# Editing a minibinder against a thioredoxin family protein

The target, a thioredoxin family protein from Gemmatimonadota: MTNVITKARYYEGETFAEFIARPTIKNREMWVALTHRVAIPLEISARVEALHGQWHLLVLSEDWCGDSINIVPIVAKLTESVSNMDMRILERDQNLDIMDAHLTNGKSRSIPIVILVNPKFQECGWWGPRPRELQKWVVEKGMQLPKDERYKQIRTYYARDHGLTTMREIVEMLEECCVRGPALTAGAG

The starting binder, 66 residues in three helices: QKLSPEEATALFLRALAEYEEAVENEDELSEEQTDKPLDFYMDAQQIYFKVFGVDDADADDYYANQ

Folding the sequences together gives this model.
């Protein structure tokens, strides 16, 4: 099977500005408000700027997704705060070939997914759908709760975290990729 | 419950602003005093999602073909 993520495919995605400006965007006011509230600590952006080359984040997302509303603005603001990284957004439901190469726990089509593509347009890691500690809680405890209660706790986590764990995990993935190189297979940690 | 889209949006933005004000004053407030605005904010988000007909049903249980 050939590489599912090419330079051409990456640039078929929308920029965040295009995504949020869609006339048909669901949850527009929430997307806008949560984007405006994002603050990127200088030490986070400095870590990214210190890395050589132009990096790319391909994000699988949908505008109706509550996890995406809390995560994609963080990614957008991070890329806006640096000169050496950009992002593009593709919808999950129109890109199942890419989605099915990035399954959560090897089976679920969970979003958002943030795919790291290096300056040579080779995938070298991916992240999602949530910070590791939150996803661990979901798997071990949250799935036993009624859905509304589970998602209230998930949203509570995002509100209290202020995107900091999301930022840290994405930058750690980027730094690890610079040392290790392209990912070999799905599930590489 | 039966808020219009405009009412749900206004509620969400108000709840967000109240929570952010509480967070800015966190040094002067107890954790309990910030939990009330947080709970209001979470409830407002839930109402918002219900009014706009959006739901996270597929986030954890939409599987690839076997």
């Amino acid at each position: 099977m050939t590489n599912v993520i090419t330079k051409a495919r990456y640039y078929e995605g929308e920029t965040f500005a295009e995504f949020i400006a869609r006339p048909t965007i669901k949850n527009r006011e929430m997307w806008v408000a949560l984007t405006h509230r994002v603050a990127i600590p200088l030490e986070i952006s400095a870590r990214v700027e210190a890395l050589h080359g132009q990096w790319h984040l391909l994000v699988l997302s949908e505008d109706w997704c509550g996890d995406s509303i809390n995560i994609v603005p963080i990614v957008a603001k991070l890329t806006e705060s640096v000169s050496n990284m950009d992002m593009r957004i593709l919808e999950r439901d129109q890109n199942l070939d890419i989605m099915d190469a990035h399954l959560t726990n090897g089976k679920s089509r969970s979003i958002p997914i943030v795919i790291l593509v290096n300056p040579k347009f080779q995938e070298c890691g991916w992240w999602g759908p949530r910070p590791r500690e939150l996803q661990k809680w979901v798997v071990e405890k949250g799935m036993q709760l009624p859905k509304d209660e589970r998602y209230k706790q998930i949203r509570t986590y995002y509100a209290r975290d202020h995107g900091l764990t999301t930022m840290r995990e994405i930058v750690e993935m980027l730094e690890e990729c610079c040392v290790r190189g392209p990912a070999l297979t799905a599930g590489a940690g | 419950q039966k808020l219009s889209p405009e009412e749900a949006t206004a509620l969400f933005l108000r709840a967000l602003a109240e929570y952010e004000e509480a967070v800015e004053n966190e040094d002067e407030l107890s954790e309990e005093q910030t939990d009330k605005p947080l709970d209001f904010y979470m409830d407002a988000q839930q109402i918002y999602f219900k009014v706009f007909g959006v739901d996270d049903a597929d986030a954890d249980d939409y599987y690839a073909n076997q």

Binder helices 1 and 2 lie against target helices bearing M30, R37, R155 and A159. The following loop and helix 3 reach target W64, G66, R109, R130 and Y151. Below, residues belong to the binder unless assigned to the target. All structures and binding effects here are computed predictions; none was measured.

## 1. L16P/L38A/K50E/D60L

What happens when L16P/L38A/K50E/D60L alters all three helices?

Result: Affinity is expected to fall sharply. No reliable pose emerges, so the new contacts are unknown. Proline may break helix 1, while alanine at 38 lacks leucine's reach toward target T156 and R160.

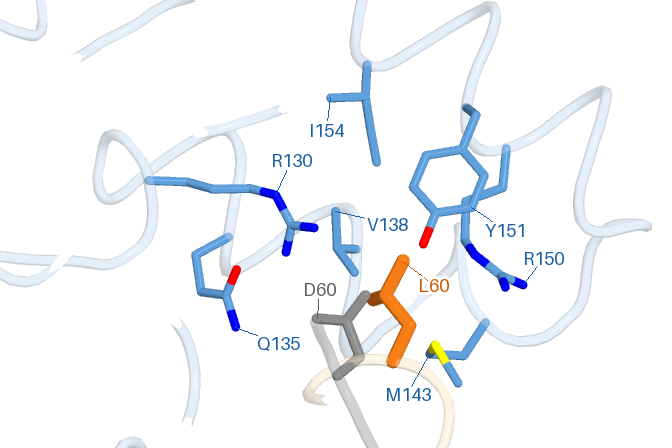
D60L near target R130 and Y151, with the old side chain gray, the new one orange and target residues blue. Dashes in these pictures mark polar contacts in a single prediction; a bond that most other predictions lack is treated as absent in the text.

## 2. L16I/Y19F/A59G/D60L

How does the starting design respond to L16I/Y19F/A59G/D60L?

Result: This variant is expected to reduce affinity. F19 lacks the hydroxyl that bonds to the backbone of target A159. L60 loses aspartate's salt bridge to target R130 and hydrogen bond to target Y151, and Y62 lets go of target R109, suggesting a looser helix 3.

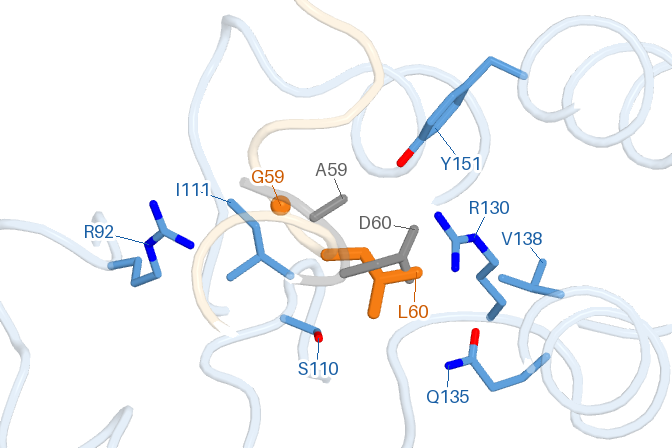
D60L/A59G with target S110, R130 and Y151.

## 3. M42L/D56G/Y62S/A64R

What follows from M42L/D56G/Y62S/A64R, in the binder's second half?

Result: Lower affinity is expected. L42 keeps methionine's contacts, but G56 loses a hydrogen bond to target G66, and S62 gives up tyrosine's packing against target R92 and R109. R64 brings positive charge near those same arginines, which probably repel it.

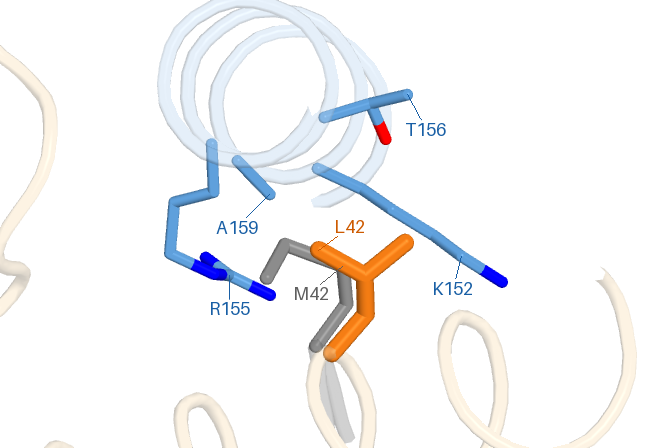
M42L beside target K152, R155 and T156.

## 4. Y19H/Q45T/D55V/D56G

Y19H/Q45T/D55V/D56G shrinks two helical residues and removes two loop charges. Which way does affinity move?

Result: The edits are expected to enhance affinity, and this becomes the working design. The pose shifts. Where D55 only grazes target W64, V55 rests against it and forms backbone hydrogen bonds with target W64 and G66. The A57 backbone also bonds to target D67. These gains plausibly outweigh the hydrogen bonds lost at 19, 45 and 56, though no single edit can be credited.

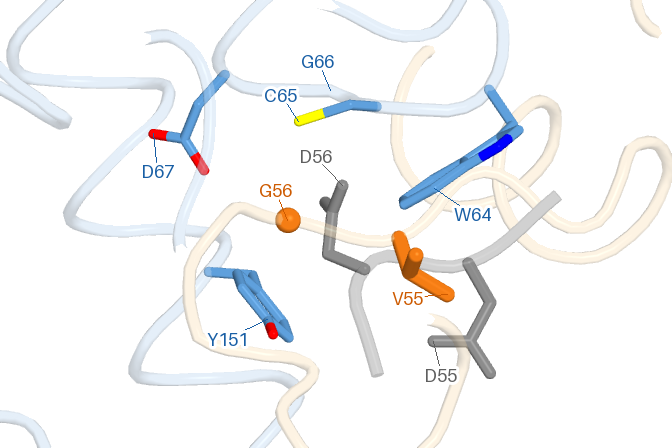
D55V/D56G with target W64, G66 and D67.

## 5. T9K/F12I/V54L/A57D

What does T9K/F12I/V54L/A57D do to the new working design?

Result: A large drop in affinity is expected, even though K9 and D57 form salt bridges with target E29 and R92. The pose moves, and helix 1 positions 12 and 16 both lose their packing against target L34. New charge pairs apparently cannot make up for disturbed hydrophobic contacts.

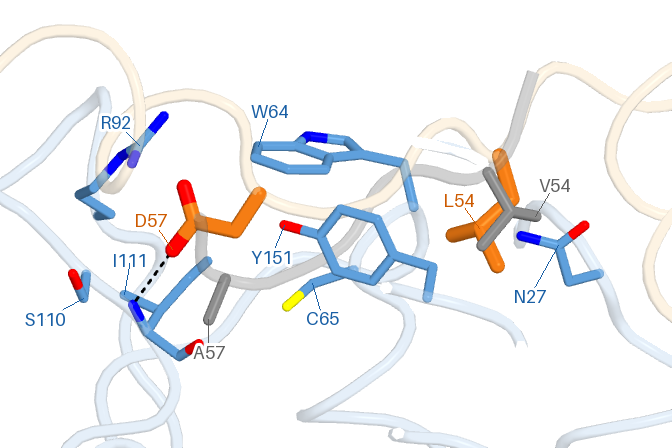
V54L/A57D near target W64, R92 and I111.

## 6. Q46E/A57R/D58Y/N65W

How does Q46E/A57R/D58Y/N65W fare, with its added bulk and rearranged charges?

Result: It is expected to reduce affinity. In helix 3, D58 forms salt bridges with target R130 and R150; Y58 trades these for packing in a shifted pose. In helix 2, E46 pairs with target R155 but sits near the like-charged target D148. Either change could contribute.

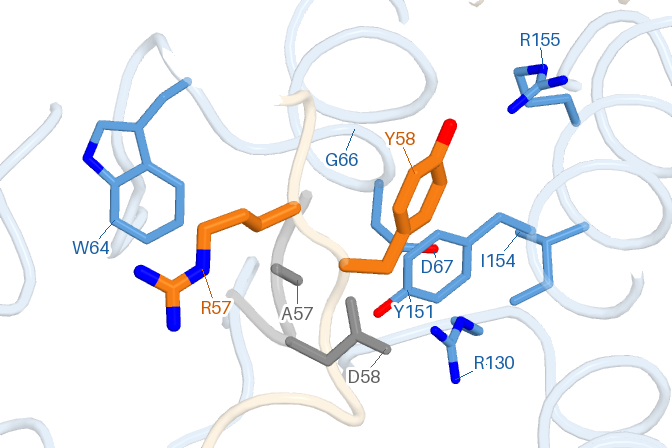
A57R/D58Y near target W64, R130 and Y151, with the old binder overlaid on the new pose.

## 7. F12L/V54L/A57R/A59V

And if that arginine has different company, in F12L/V54L/A57R/A59V?

Result: Expected affinity falls steeply. A57 fits against target D67 and P129, whereas R57 lies by target W64 and the positive target K26. The binder shifts, V55 loses its backbone bond to target W64, and L12 no longer rests on target L34. Arginine may be too large for alanine's place.

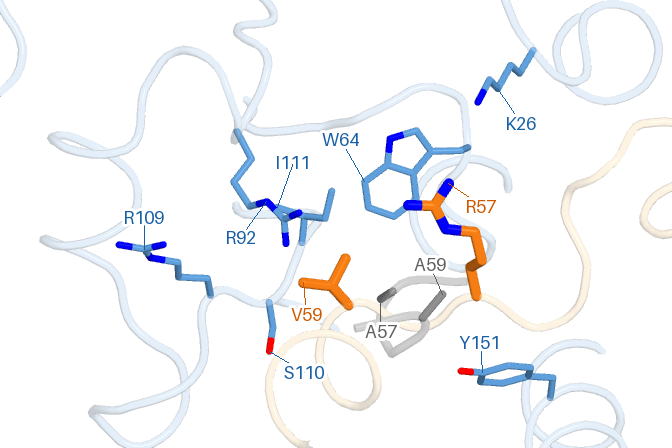
A57R/A59V near target K26, W64 and S110, with the old binder overlaid on the new pose.

## 8. F12I/H19W/Y41D/N65Y

What comes of redistributing aromatic rings through F12I/H19W/Y41D/N65Y?

Result: This is expected to reduce affinity greatly, and the pose is too uncertain to interpret. Removing the F12 ring from target M30 and L34, and the Y41 ring from target A159, may deprive helices 1 and 2 of nonpolar support.

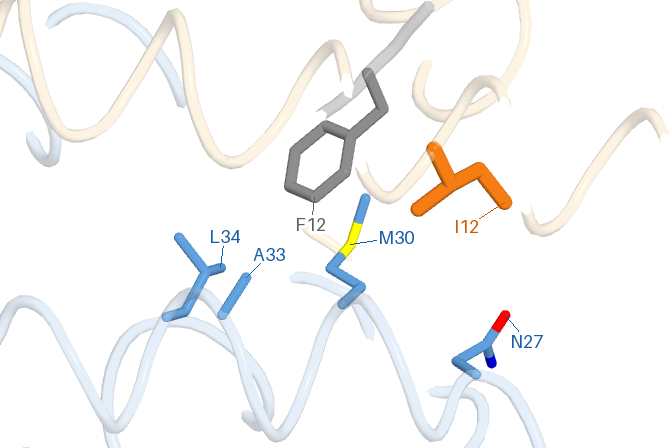
F12I by target M30 and L34, with the variant overlaid on the earlier design's pose.

## 9. Q46N/F49Y/K50Q/V54A

Where does Q46N/F49Y/K50Q/V54A, in helix 2 and the next loop, take affinity?

Result: A reduction is expected. Y49 preserves packing against target M30 and R155, but N46 loses glutamine's hydrogen bonds, and neutral Q50 cannot keep lysine's salt bridge to target D148. The M42 backbone bond to target R155 also disappears. These polar losses may add up.

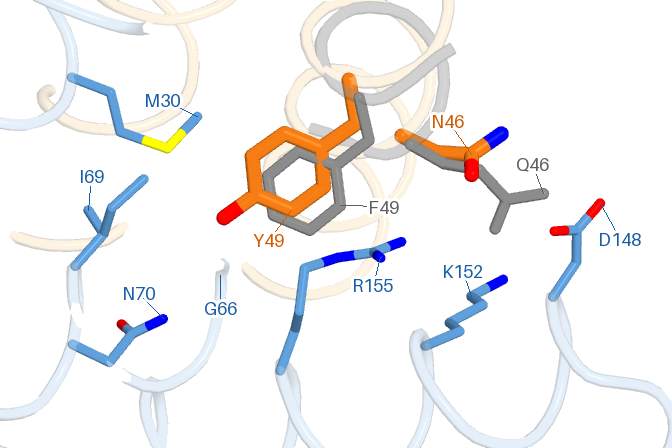
Q46N/F49Y with target M30, D148 and R155.

## 10. Y41F/G56P/A57V/A64V

What about the more hydrophobic Y41F/G56P/A57V/A64V?

Result: Much weaker binding is expected. F41 still meets target A159, but V57 leaves target D67 and P129 for target W64. Rigid proline followed by branched valine may distort the turn into helix 3.

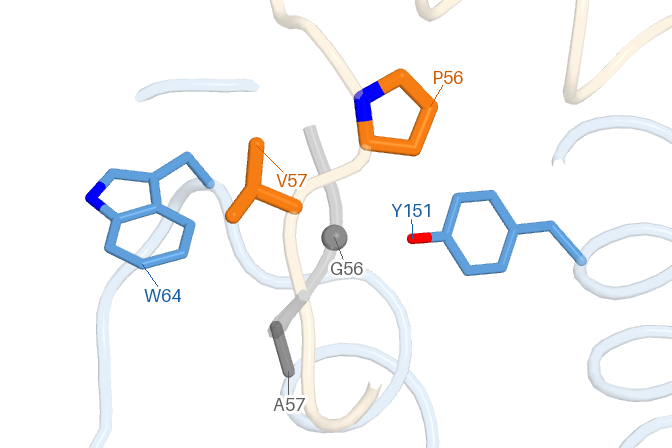
G56P/A57V near target W64 and Y151, with the old binder overlaid on the new pose.

## 11. L13F/Y41L/A57K/N65Q

How does L13F/Y41L/A57K/N65Q, spread along the chain, compare?

Result: The variant is expected to reduce affinity markedly. K57 also abandons alanine's site for target W64, and L41 makes no lasting contact. As the pose changes, F13 meets target E29, but F12 and L16 come off target L34, a seemingly poor exchange.

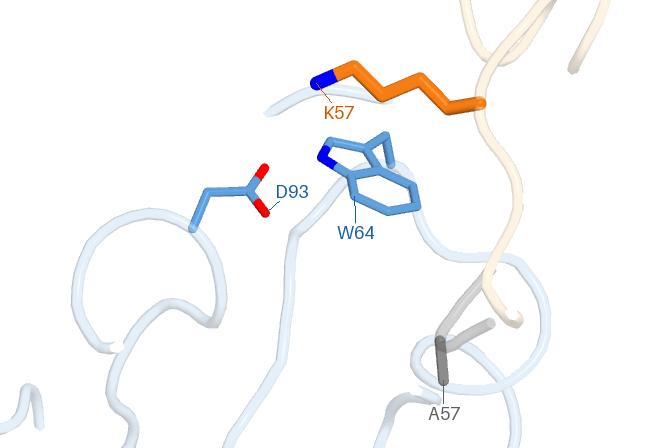
A57K near target W64 and D93, with the old binder overlaid on the new pose.

## 12. H19Y/E24A/Q46A/V55G

H19Y/E24A/Q46A/V55G restores a tyrosine and trims three side chains. What is the balance?

Result: Affinity is expected to decline. Y19 regains its bond to target A159, while A46 loses those to target D148 and R155. G55 keeps the backbone bonds but has no side chain to lay against target W64, and D58 loses both salt bridges. A more flexible loop may position helix 3 less well.

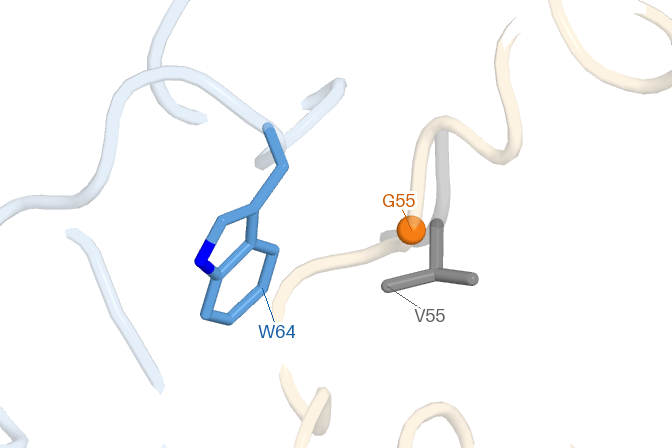
V55G beside target W64.

## 13. L38F/D43Q/Q46A/F52Y

What if every edit falls in helix 2, as in L38F/D43Q/Q46A/F52Y?

Result: Together they are expected to reduce affinity. F38 extends leucine's contact with target R160 to target T156 and A159. However, A46 cannot make glutamine's hydrogen bonds, and M42 loses its backbone bond to target R155. The larger ring may nudge the helix out of place.

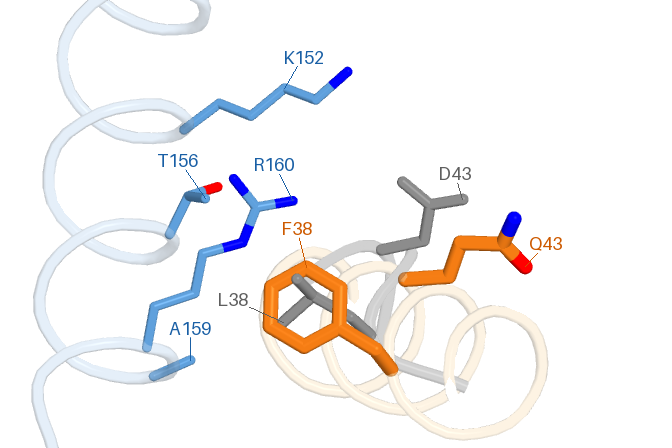
L38F/D43Q with target K152, T156 and R160.

## 14. M42L/Q46A/F52H/A59D

What does M42L/Q46A/F52H/A59D do across helices 2 and 3?

Result: Enhanced affinity is expected, and the variant becomes the working design. Where A59 only brushes target Y151, D59 packs against it, bonds to it through the backbone and forms a salt bridge with target K147. L42 retains the backbone bond to target R155, A46 gives up glutamine's bonds, and H52 stays peripheral. An acid plausibly suits this basic patch, although its effect is not isolated.

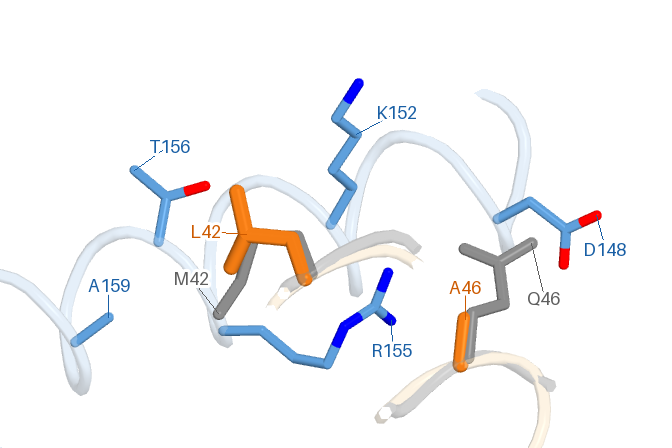
M42L/Q46A with target D148, R155 and T156.

## 15. L16K/L42P/A46V/V54I

How does this working design take L16K/L42P/A46V/V54I?

Result: Affinity is expected to drop severely, and no dependable pose is found. Lysine puts charge where L16 lies against target A33, L34 and R37, while proline may kink helix 2 where it meets target R155.

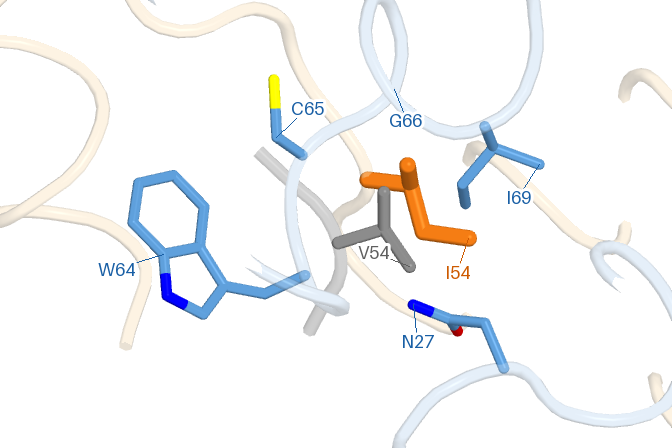
V54I near target N27, W64 and I69.

## What the target wants

The best design is variant 14, which carries Y19H/Q45T/D55V/D56G plus M42L/Q46A/F52H/A59D and is expected to bind far more strongly than the start: QKLSPEEATALFLRALAEHEEAVENEDELSEEQTDKPLDFYLDATAIYFKVHGVVGADDDDYYANQ

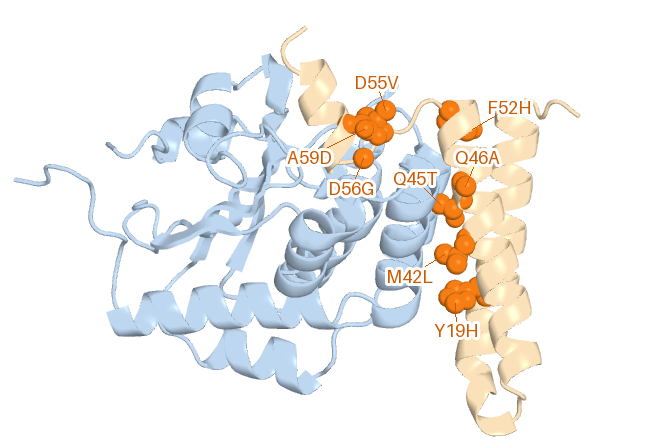
The final complex, with the target pale blue, the binder pale orange and side chains that differ from the start as orange spheres.

Because edits always come in groups, preferences at single positions are inferences. Along helices 1 and 2, the predictions favor hydrophobic side chains: F12 and L16 against target L34, Y48 and F49 against target M30, an aromatic ring at 41 against target A159, and leucine or methionine at 42 beside target R155.

In the loop and helix 3, they favor V55 pairing its backbone with target W64 and G66, followed by small G56 and A57. Acids at 58 and 59 then complement target R130, R150 and K147.

The predictions disfavor prolines within helices 1 and 2, smaller aliphatic replacements for F12, and positive charge near target R92 and R109. Every variant that enlarges A57 has lower predicted affinity, even when it gains contacts.